The target is the bacterial killer suppression protein.

Target sequence: MVQISFKTKKLGATLNDIRLLERSYGSTCGRKIARRMAVLAAASSLADVPTTPPERRHQLSGDRDEQFSVDAEHPYRLIFEVANDPMPRLADGGIDLRKVTAIKILAVKDYH

Starting minibinder sequence: DEEGETITVRFVFSNGKVVTVTVTPKELRKAKRKLLKGEASDREAFIAYHAFRYLQYLRRKKQ

The predicted pose of the binder on its target:
């Protein structure tokens, strides 16, 4: 199971409460966010989180280098980073997703 | 867990009610498979999430 922490207490309170999720993002999007949280918590490592729809987990670049996203309801995404210390690395320097067992949720972002 | 222990989970419904649910390790393994395949209902996902979070809490306390 992937251990989940949150950038702020408020973010954690919202993401852990379906009532607050629905208030903040509407019923459809709020329920999808709850599902993505469940998939993240259920995974044995980040490698187990699907890269296919609906999750479409992928690594980000640029300003969010080495961060990850999963899709909620378009245009919202969950943004998170690896919380394992030290960062689990492959020989080529990339992140070894099979060893990522802790993440920190940073935001729910609107990508319009 | 492999030992057959049950897990009691307290969670909040969208209408604000707090409900206590007991799950077996078998039920939780099934929920994990359903979640990763996209086959879980919203209710199953919500219950499973809080069960997984509680298990992670318990594992940290035992370390």
């Amino acid at each position: 199971m992937v251990q989940i922490s949150f950038k702020t207490k408020k973010l954690g309170a919202t993401l852990n409460d379906i009532r607050l999720l629905e208030r903040s993002y509407g019923s459809t999007c709020g329920r999808k966010i709850a599902r993505r949280m469940a998939v993240l918590a259920a995974a044995s490592s980040l490698a187990d989180v699907p890269t296919t729809p609906p999750e479409r987990r992928h690594q980000l670049s640029g300003d969010r280098d080495e961060q990850f996203s999963v899709d909620a309801e378009h245009p919202y995404r969950l943004i998170f980073e690896v919380a394992n210390d030290p960062m689990p690395r492959l020989a080529d320097g990339g992140i070894d997703l099979r060893k990522v067992t802790a993440i920190k949720i940073l935001a729910v972002k609107d990508y319009h | 867990d492999e030992e057959g222990e049950t897990i009691t989970v307290r969670f909040v419904f969208s209408n604000g009610k707090v409900v206590t649910v007991t799950v077996t390790p078998k039920e939780l393994r099934k929920a994990k498979r359903k979640l990763l395949k996209g086959e879980a209902s919203d209710r199953e996902a919500f219950i499973a999430y809080h069960a997984f979070r509680y298990l992670q809490y318990l594992r940290r306390k035992k370390q």

All structures and binding outcomes here are computer predictions, not measurements.

With the starting design as the reference, what does Ala48Leu in the binder's second helix do?

Result: It is predicted to destabilize the complex. Neither side chain keeps a steady contact with the target, and binder Lys32 even gains a hydrogen bond to the backbone of target Ala42, so the contacts do not explain the loss.

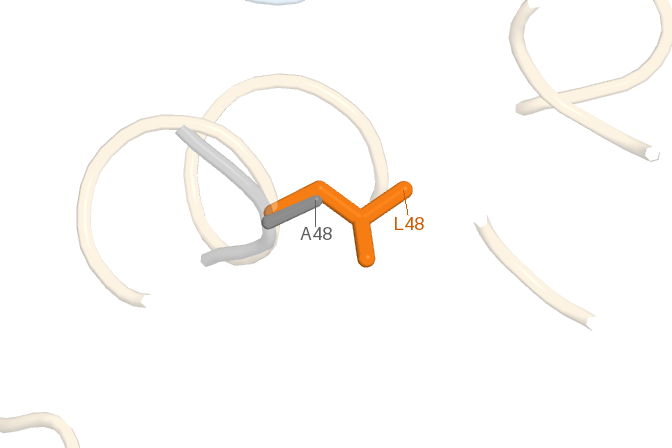
Ala48Leu, with the old side chain gray and the new one orange; target residues, blue in close-ups, are too distant to appear. The close-ups each come from a single predicted structure, whose polar contacts are dashed; the text follows the consensus of the predictions, so the two can differ.

What happens when Lys32Met in the first helix is combined with Tyr49Phe in the second?

Result: The pair is expected to reduce affinity sharply. In the reference, binder Lys32 touches target Ala42 and hydrogen-bonds to Ser44, while binder Tyr49 lies against target Asn16, Met37, Ala38 and Ala41 and hydrogen-bonds to Asn16. The variant cannot be placed reliably on the target. Both mutations remove hydrogen-bonding groups, and either could be responsible.

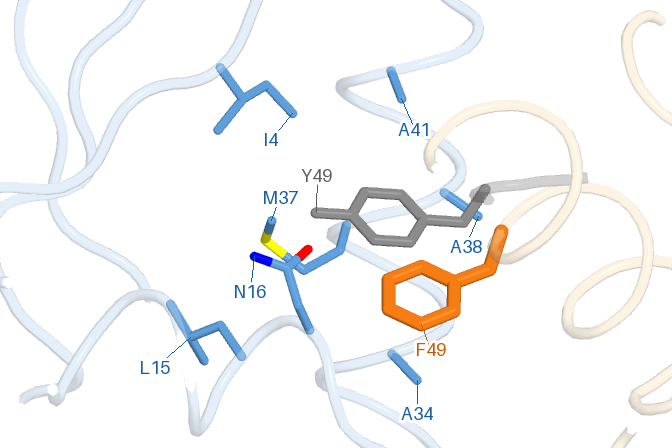
Tyr49Phe among target residues including Asn16, Met37, Ala38 and Ala41.

How do Asp42Arg and Phe52Val, both in the second helix, fare together?

Result: They are computed to be highly unfavorable, leaving no dependable binding arrangement. Binder Asp42 forms salt bridges with target Arg31 and Arg35, which an arginine might repel. Binder Phe52 covers target Met1, Ala41 and Ala42, which valine may be too short to reach. The two effects cannot be separated.

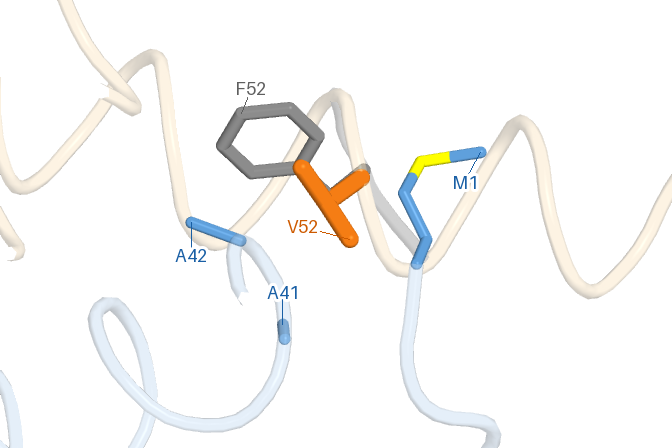
Phe52Val, overlaid on the reference pose, with target Met1, Ala41 and Ala42.

What follows from Leu36His in the first helix plus Leu55Lys in the second?

Result: The complex is predicted to be strongly destabilized. In the reference, binder Leu36 grazes target Val39, Asp48 and Pro50, and binder Leu55 rests on target Met1. The variant's position is uncertain, but polar replacements may be poorly suited to these largely nonpolar neighbors.

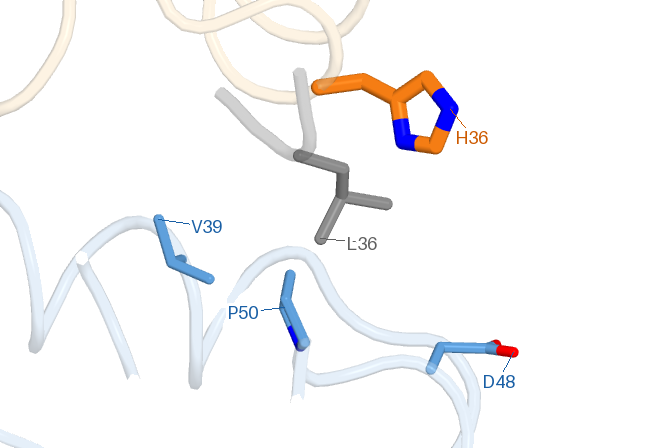
Leu36His near target Val39, Asp48 and Pro50.

What does Tyr49Trp do on its own?

Result: A large drop in affinity is expected, and no reliable bound structure emerges. Tryptophan is bulkier than tyrosine and lacks its hydroxyl, so it probably cannot reproduce the fit against target Met37, Ala38 and Ala41 together with the hydrogen bond to Asn16. A need for the hydroxyl would also fit the earlier variant containing Tyr49Phe.

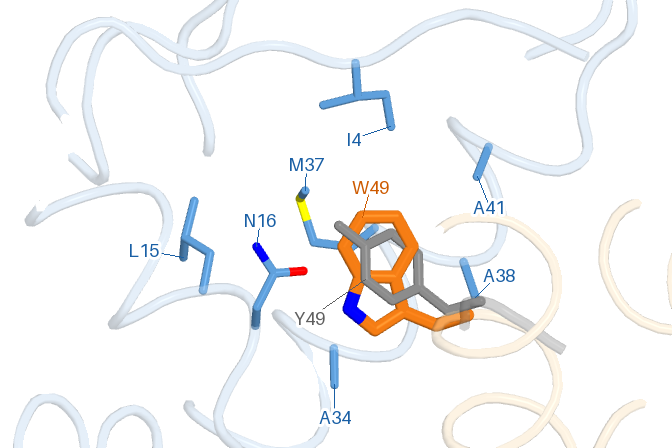
Tyr49Trp among target residues including Asn16, Met37, Ala38 and Ala41.

Does Val12Ile in the binder's first strand make a difference?

Result: Predicted affinity is about the same, and the mutation is not kept. Valine only brushes target Ile18, whereas the longer isoleucine leans on target Arg19, a contact that brings no evident benefit.

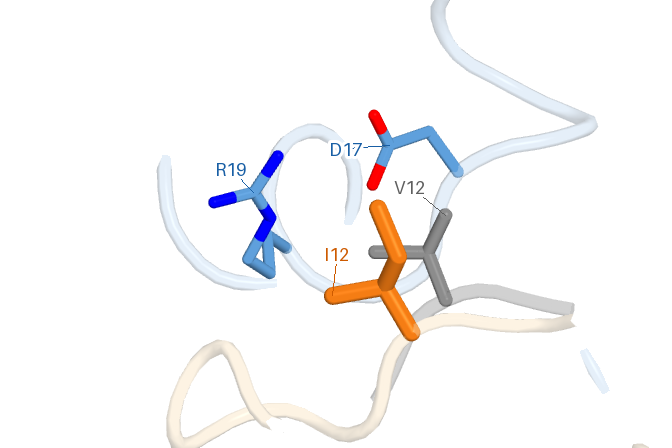
Val12Ile beside target Asp17 and Arg19.

What is the effect of Ala40Asp, in the loop between the binder's helices?

Result: It is computed to be very unfavorable. The backbone hydrogen bond to target Arg35 remains, the aspartate adds a salt bridge to that arginine, and binder Lys32 gains a hydrogen bond to the backbone of target Ala42. These contacts do not account for the outcome. Loop strain or the cost of stripping water from the charge might.

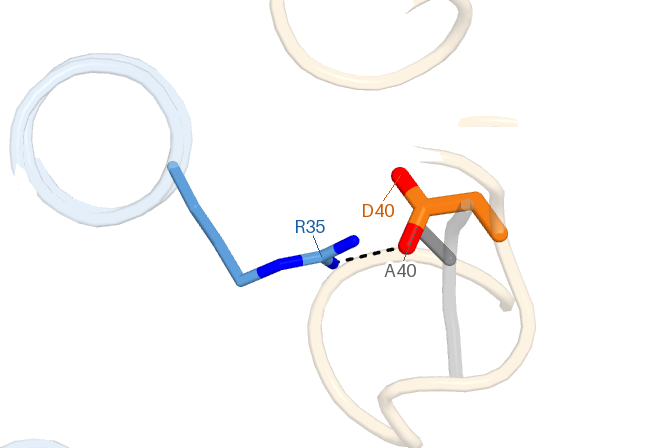
Ala40Asp beside target Arg35.

How does the first helix take Leu35Arg together with Leu36Arg?

Result: These mutations are predicted to destabilize the complex severely. Binder Leu35 originally sits on target Ala38 and Val39, with binder Leu36 at the edge of that patch. No trustworthy placement is found for the variant. Long, charged side chains plausibly suit this nonpolar surface poorly, though neither is tested alone.

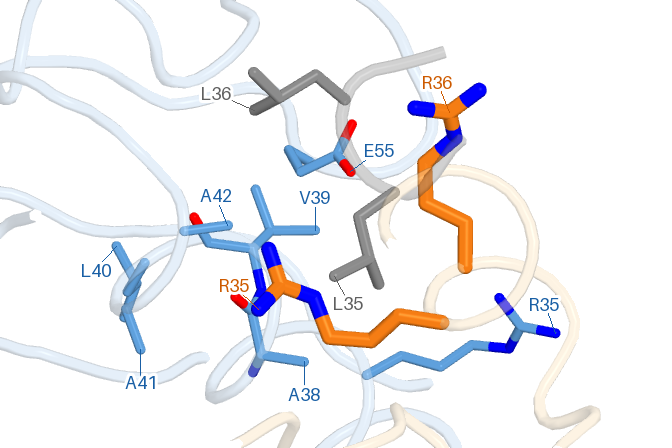
Leu35Arg and Leu36Arg, overlaid on the reference pose, near target Arg35, Ala38, Val39 and Ala42.

What comes of pairing Asp42Gln with Gln56Ser in the second helix?

Result: The pair is computed to be roughly neutral, so the reference stays. Binder Gln42 still touches target Arg31 but forms no salt bridges, and binder Ser56 only skims target Met1, Val2 and Gln3. Binder Phe46 loses contact with target Ile18, while binder Lys32 gains a hydrogen bond to the backbone of target Ala42. The Asp42 salt bridges appear dispensable, at least in this combination.

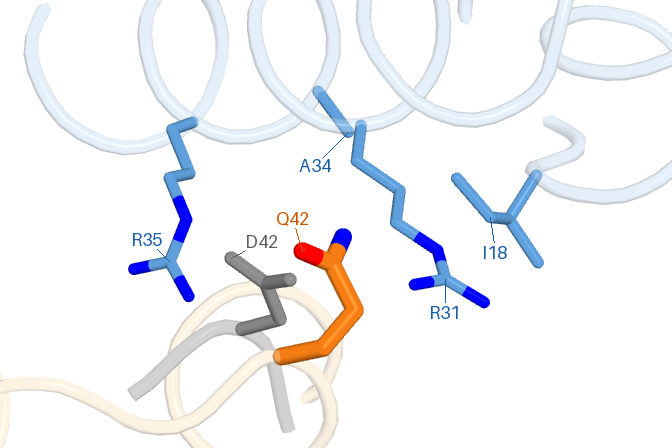
Asp42Gln with target Ile18, Arg31, Ala34 and Arg35.

How does His50Tyr in the second helix compare with the reference?

Result: It is expected to reduce affinity. Like histidine, tyrosine lies against target Asn16 and hydrogen-bonds to its backbone. However, binder Leu35 loses its contact with target Val39, and binder Gln56 its contact with target Met1. The larger ring may shift the binder enough to loosen distant packing.

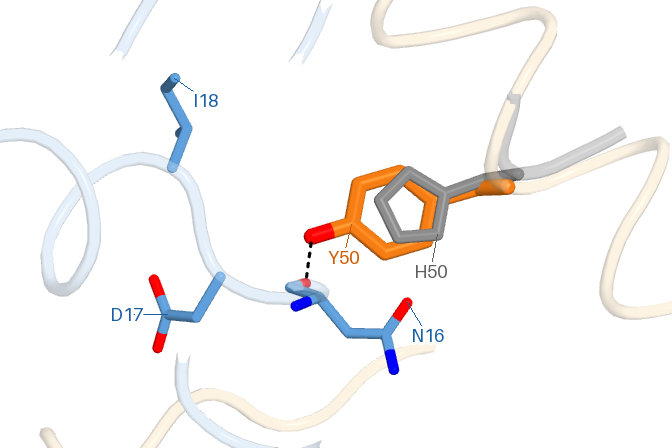
His50Tyr beside target Asn16, Asp17 and Ile18.

What happens with Leu35Val in the first helix and Phe52Leu in the second?

Result: Together they are predicted to stabilize the complex, and this variant becomes the reference. Binder Val35 keeps target Ala38 and Val39 and adds Ala42, while binder Leu52 retains target Met1, Ala41 and Ala42. Binder Leu36 now settles on target Ala42 and Ala43, and binder Gln56 hydrogen-bonds to the backbone of target Ile4.

In exchange, binder Lys32 and His50 lose their hydrogen bonds to target Ser44 and Asn16, respectively, and binder Leu55 no longer rests on target Met1. Smaller nonpolar side chains may let the helices seat more snugly, but neither mutation can be credited alone.

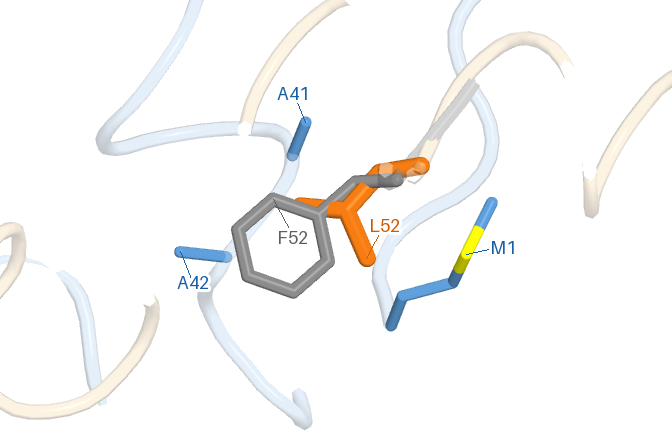
Phe52Leu against target Met1, Ala41 and Ala42.

With Val35 and Leu52 carried forward, what does Leu36Met do?

Result: Little change in affinity is expected, and leucine stays. Methionine preserves the contacts with target Ala42 and Ala43 and also reaches Val39 and Asp48. The cost of ordering a more flexible side chain may offset that wider reach.

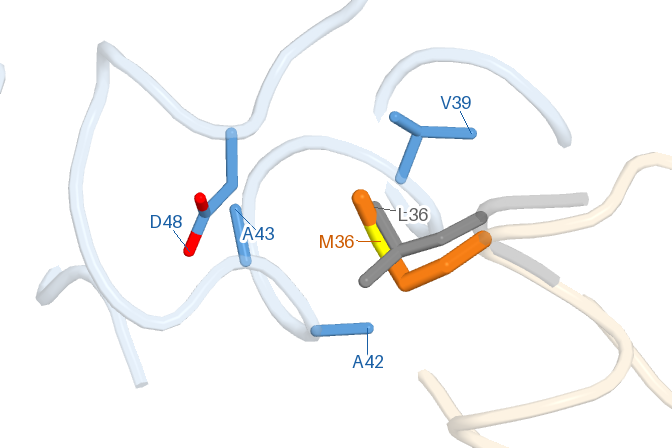
Leu36Met with target Val39, Ala42, Ala43 and Asp48.

What about Asn15Glu in a binder loop, combined with Arg59Val in the second helix?

Result: The combination is computed to be unfavorable. Binder position 15 has no lasting target contact before or after, and Val59 gives up the arginine's faint contact with target Met1. Binder Ser14 gains a hydrogen bond to target Arg31. These changes offer no clear explanation.

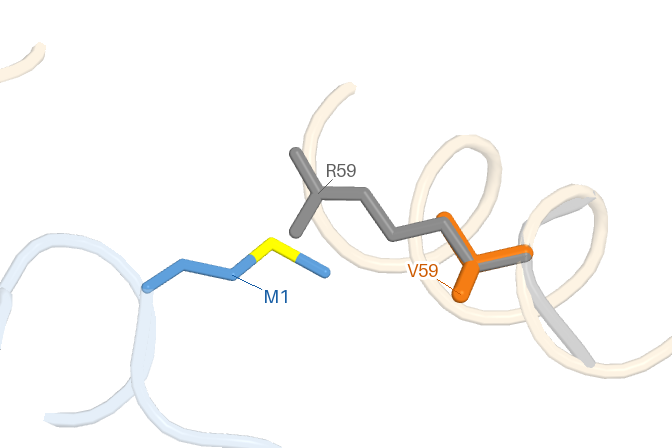
Arg59Val near target Met1.

How does the complex respond to Leu52Ile?

Result: Its predicted stability is essentially unchanged, so leucine is retained. Both isomers cover target Met1, Ala41 and Ala42. Binder Lys32 and Leu55 pick up target Met1, binder Arg53 loses target Phe6, and binder Gln56 moves its hydrogen bond from the backbone of target Ile4 to that of Val2. The gains and losses seem to balance.

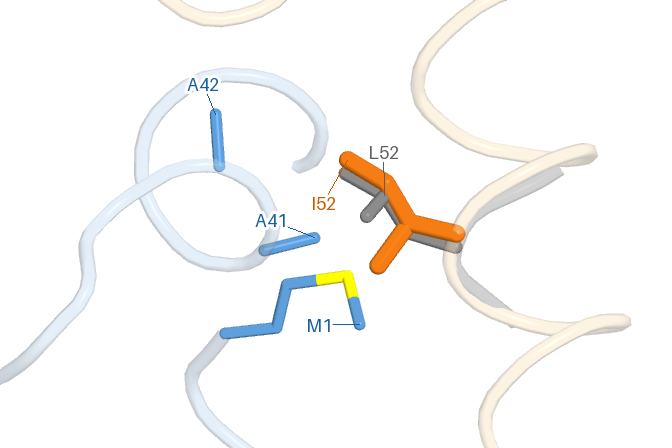
Leu52Ile against target Met1, Ala41 and Ala42.

What does Phe13Tyr in the first strand do?

Result: It is expected to enhance affinity and joins Val35 and Leu52 in the reference. Phenylalanine hardly reaches target Ile18, whereas tyrosine lies against both Ile18 and Arg31. Neighboring binder Ser14 gains packing and a backbone hydrogen bond with target Glu22. A ring with a polar tip may suit this mixed nonpolar and charged surface, helping the adjoining loop settle.

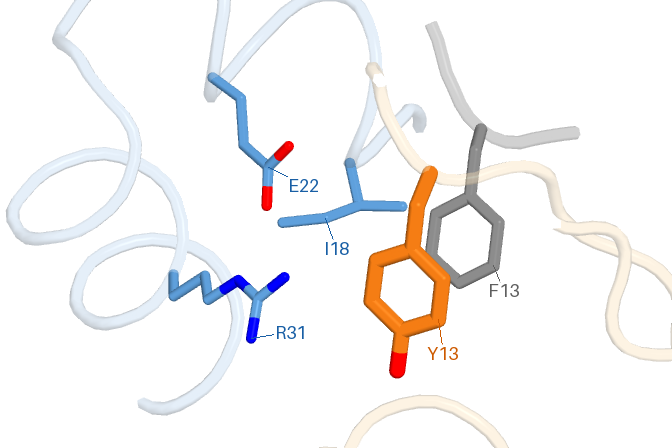
Phe13Tyr, with the old binder overlaid on the new pose, near target Ile18, Glu22 and Arg31.

What is the effect of Phe11Leu, in the same strand?

Result: The mutation is predicted to destabilize the complex. Leucine loses the ring's light contact with target Ile18. Binder Tyr13 also loses target Arg31, and binder Ser14 its packing and backbone hydrogen bond with target Glu22. Binder Phe11 may therefore matter mainly as a support for its neighbors.

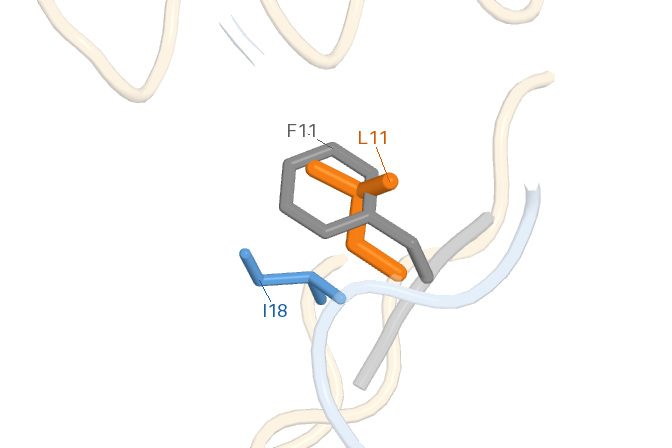
Phe11Leu near target Ile18.

How does Val12Ile fare alongside Ala51Met in the second helix?

Result: Affinity is expected to fall steeply. Binder Ile12 again leans on target Arg19, and binder position 51 has no steady target contact in either form. Binder Tyr13 loses target Arg31, and binder Ser14 its hydrogen bonds to target Glu22. Since Val12Ile was neutral earlier, crowding of the binder's fold by Met51 is a plausible cause, but the reference has changed and Ala51Met is not tested alone.

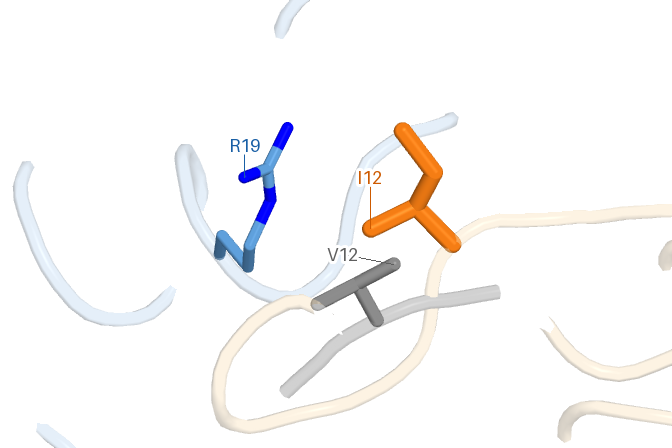
Val12Ile beside target Arg19.

The best design overall carries Phe13Tyr, Leu35Val and Phe52Leu. It is predicted to form a far more stable complex than the starting design, with a confidently modelled interface.

Final sequence: DEEGETITVRFVYSNGKVVTVTVTPKELRKAKRKVLKGEASDREAFIAYHALRYLQYLRRKKQ

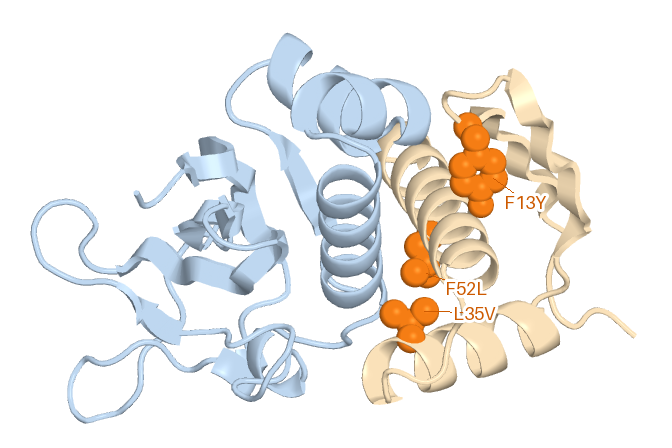
The whole final complex, with the target pale blue, the binder pale orange and the side chains changed by Phe13Tyr, Leu35Val and Phe52Leu as orange spheres.

For this target, the predictions favor moderately sized nonpolar side chains over the patch formed by its Met1, Ala38, Val39, Ala41, Ala42 and Ala43. Binder Val35, Leu36 and Leu52 fill that role, with methionine tolerated at 36 and isoleucine at 52. Tyrosine is favored at binder position 49, where it combines packing with a hydrogen bond to target Asn16, and at 13, where it joins binder Phe46 against target Ile18 and Arg31.

Polar contacts surround this core. Binder Ser14 bonds to target Glu22, the binder's loop at Ala40 and Ser41 makes backbone hydrogen bonds to target Arg35, and binder Arg53 and Gln56 bond to the backbone of target Ile4. Binder Asp42 pairs with target Arg35, although glutamine there was tolerated alongside Ser56.

In the binder, the predictions argue against replacing Tyr49, shrinking Phe11 to leucine, placing aspartate at 40, or adding bulk at 48, 50 and possibly 51. Paired mutations also cast doubt on positive charge at 35, 36, 42 and 55. What they favor is a close fit across the whole interface, which an extra contact or salt bridge does not by itself provide.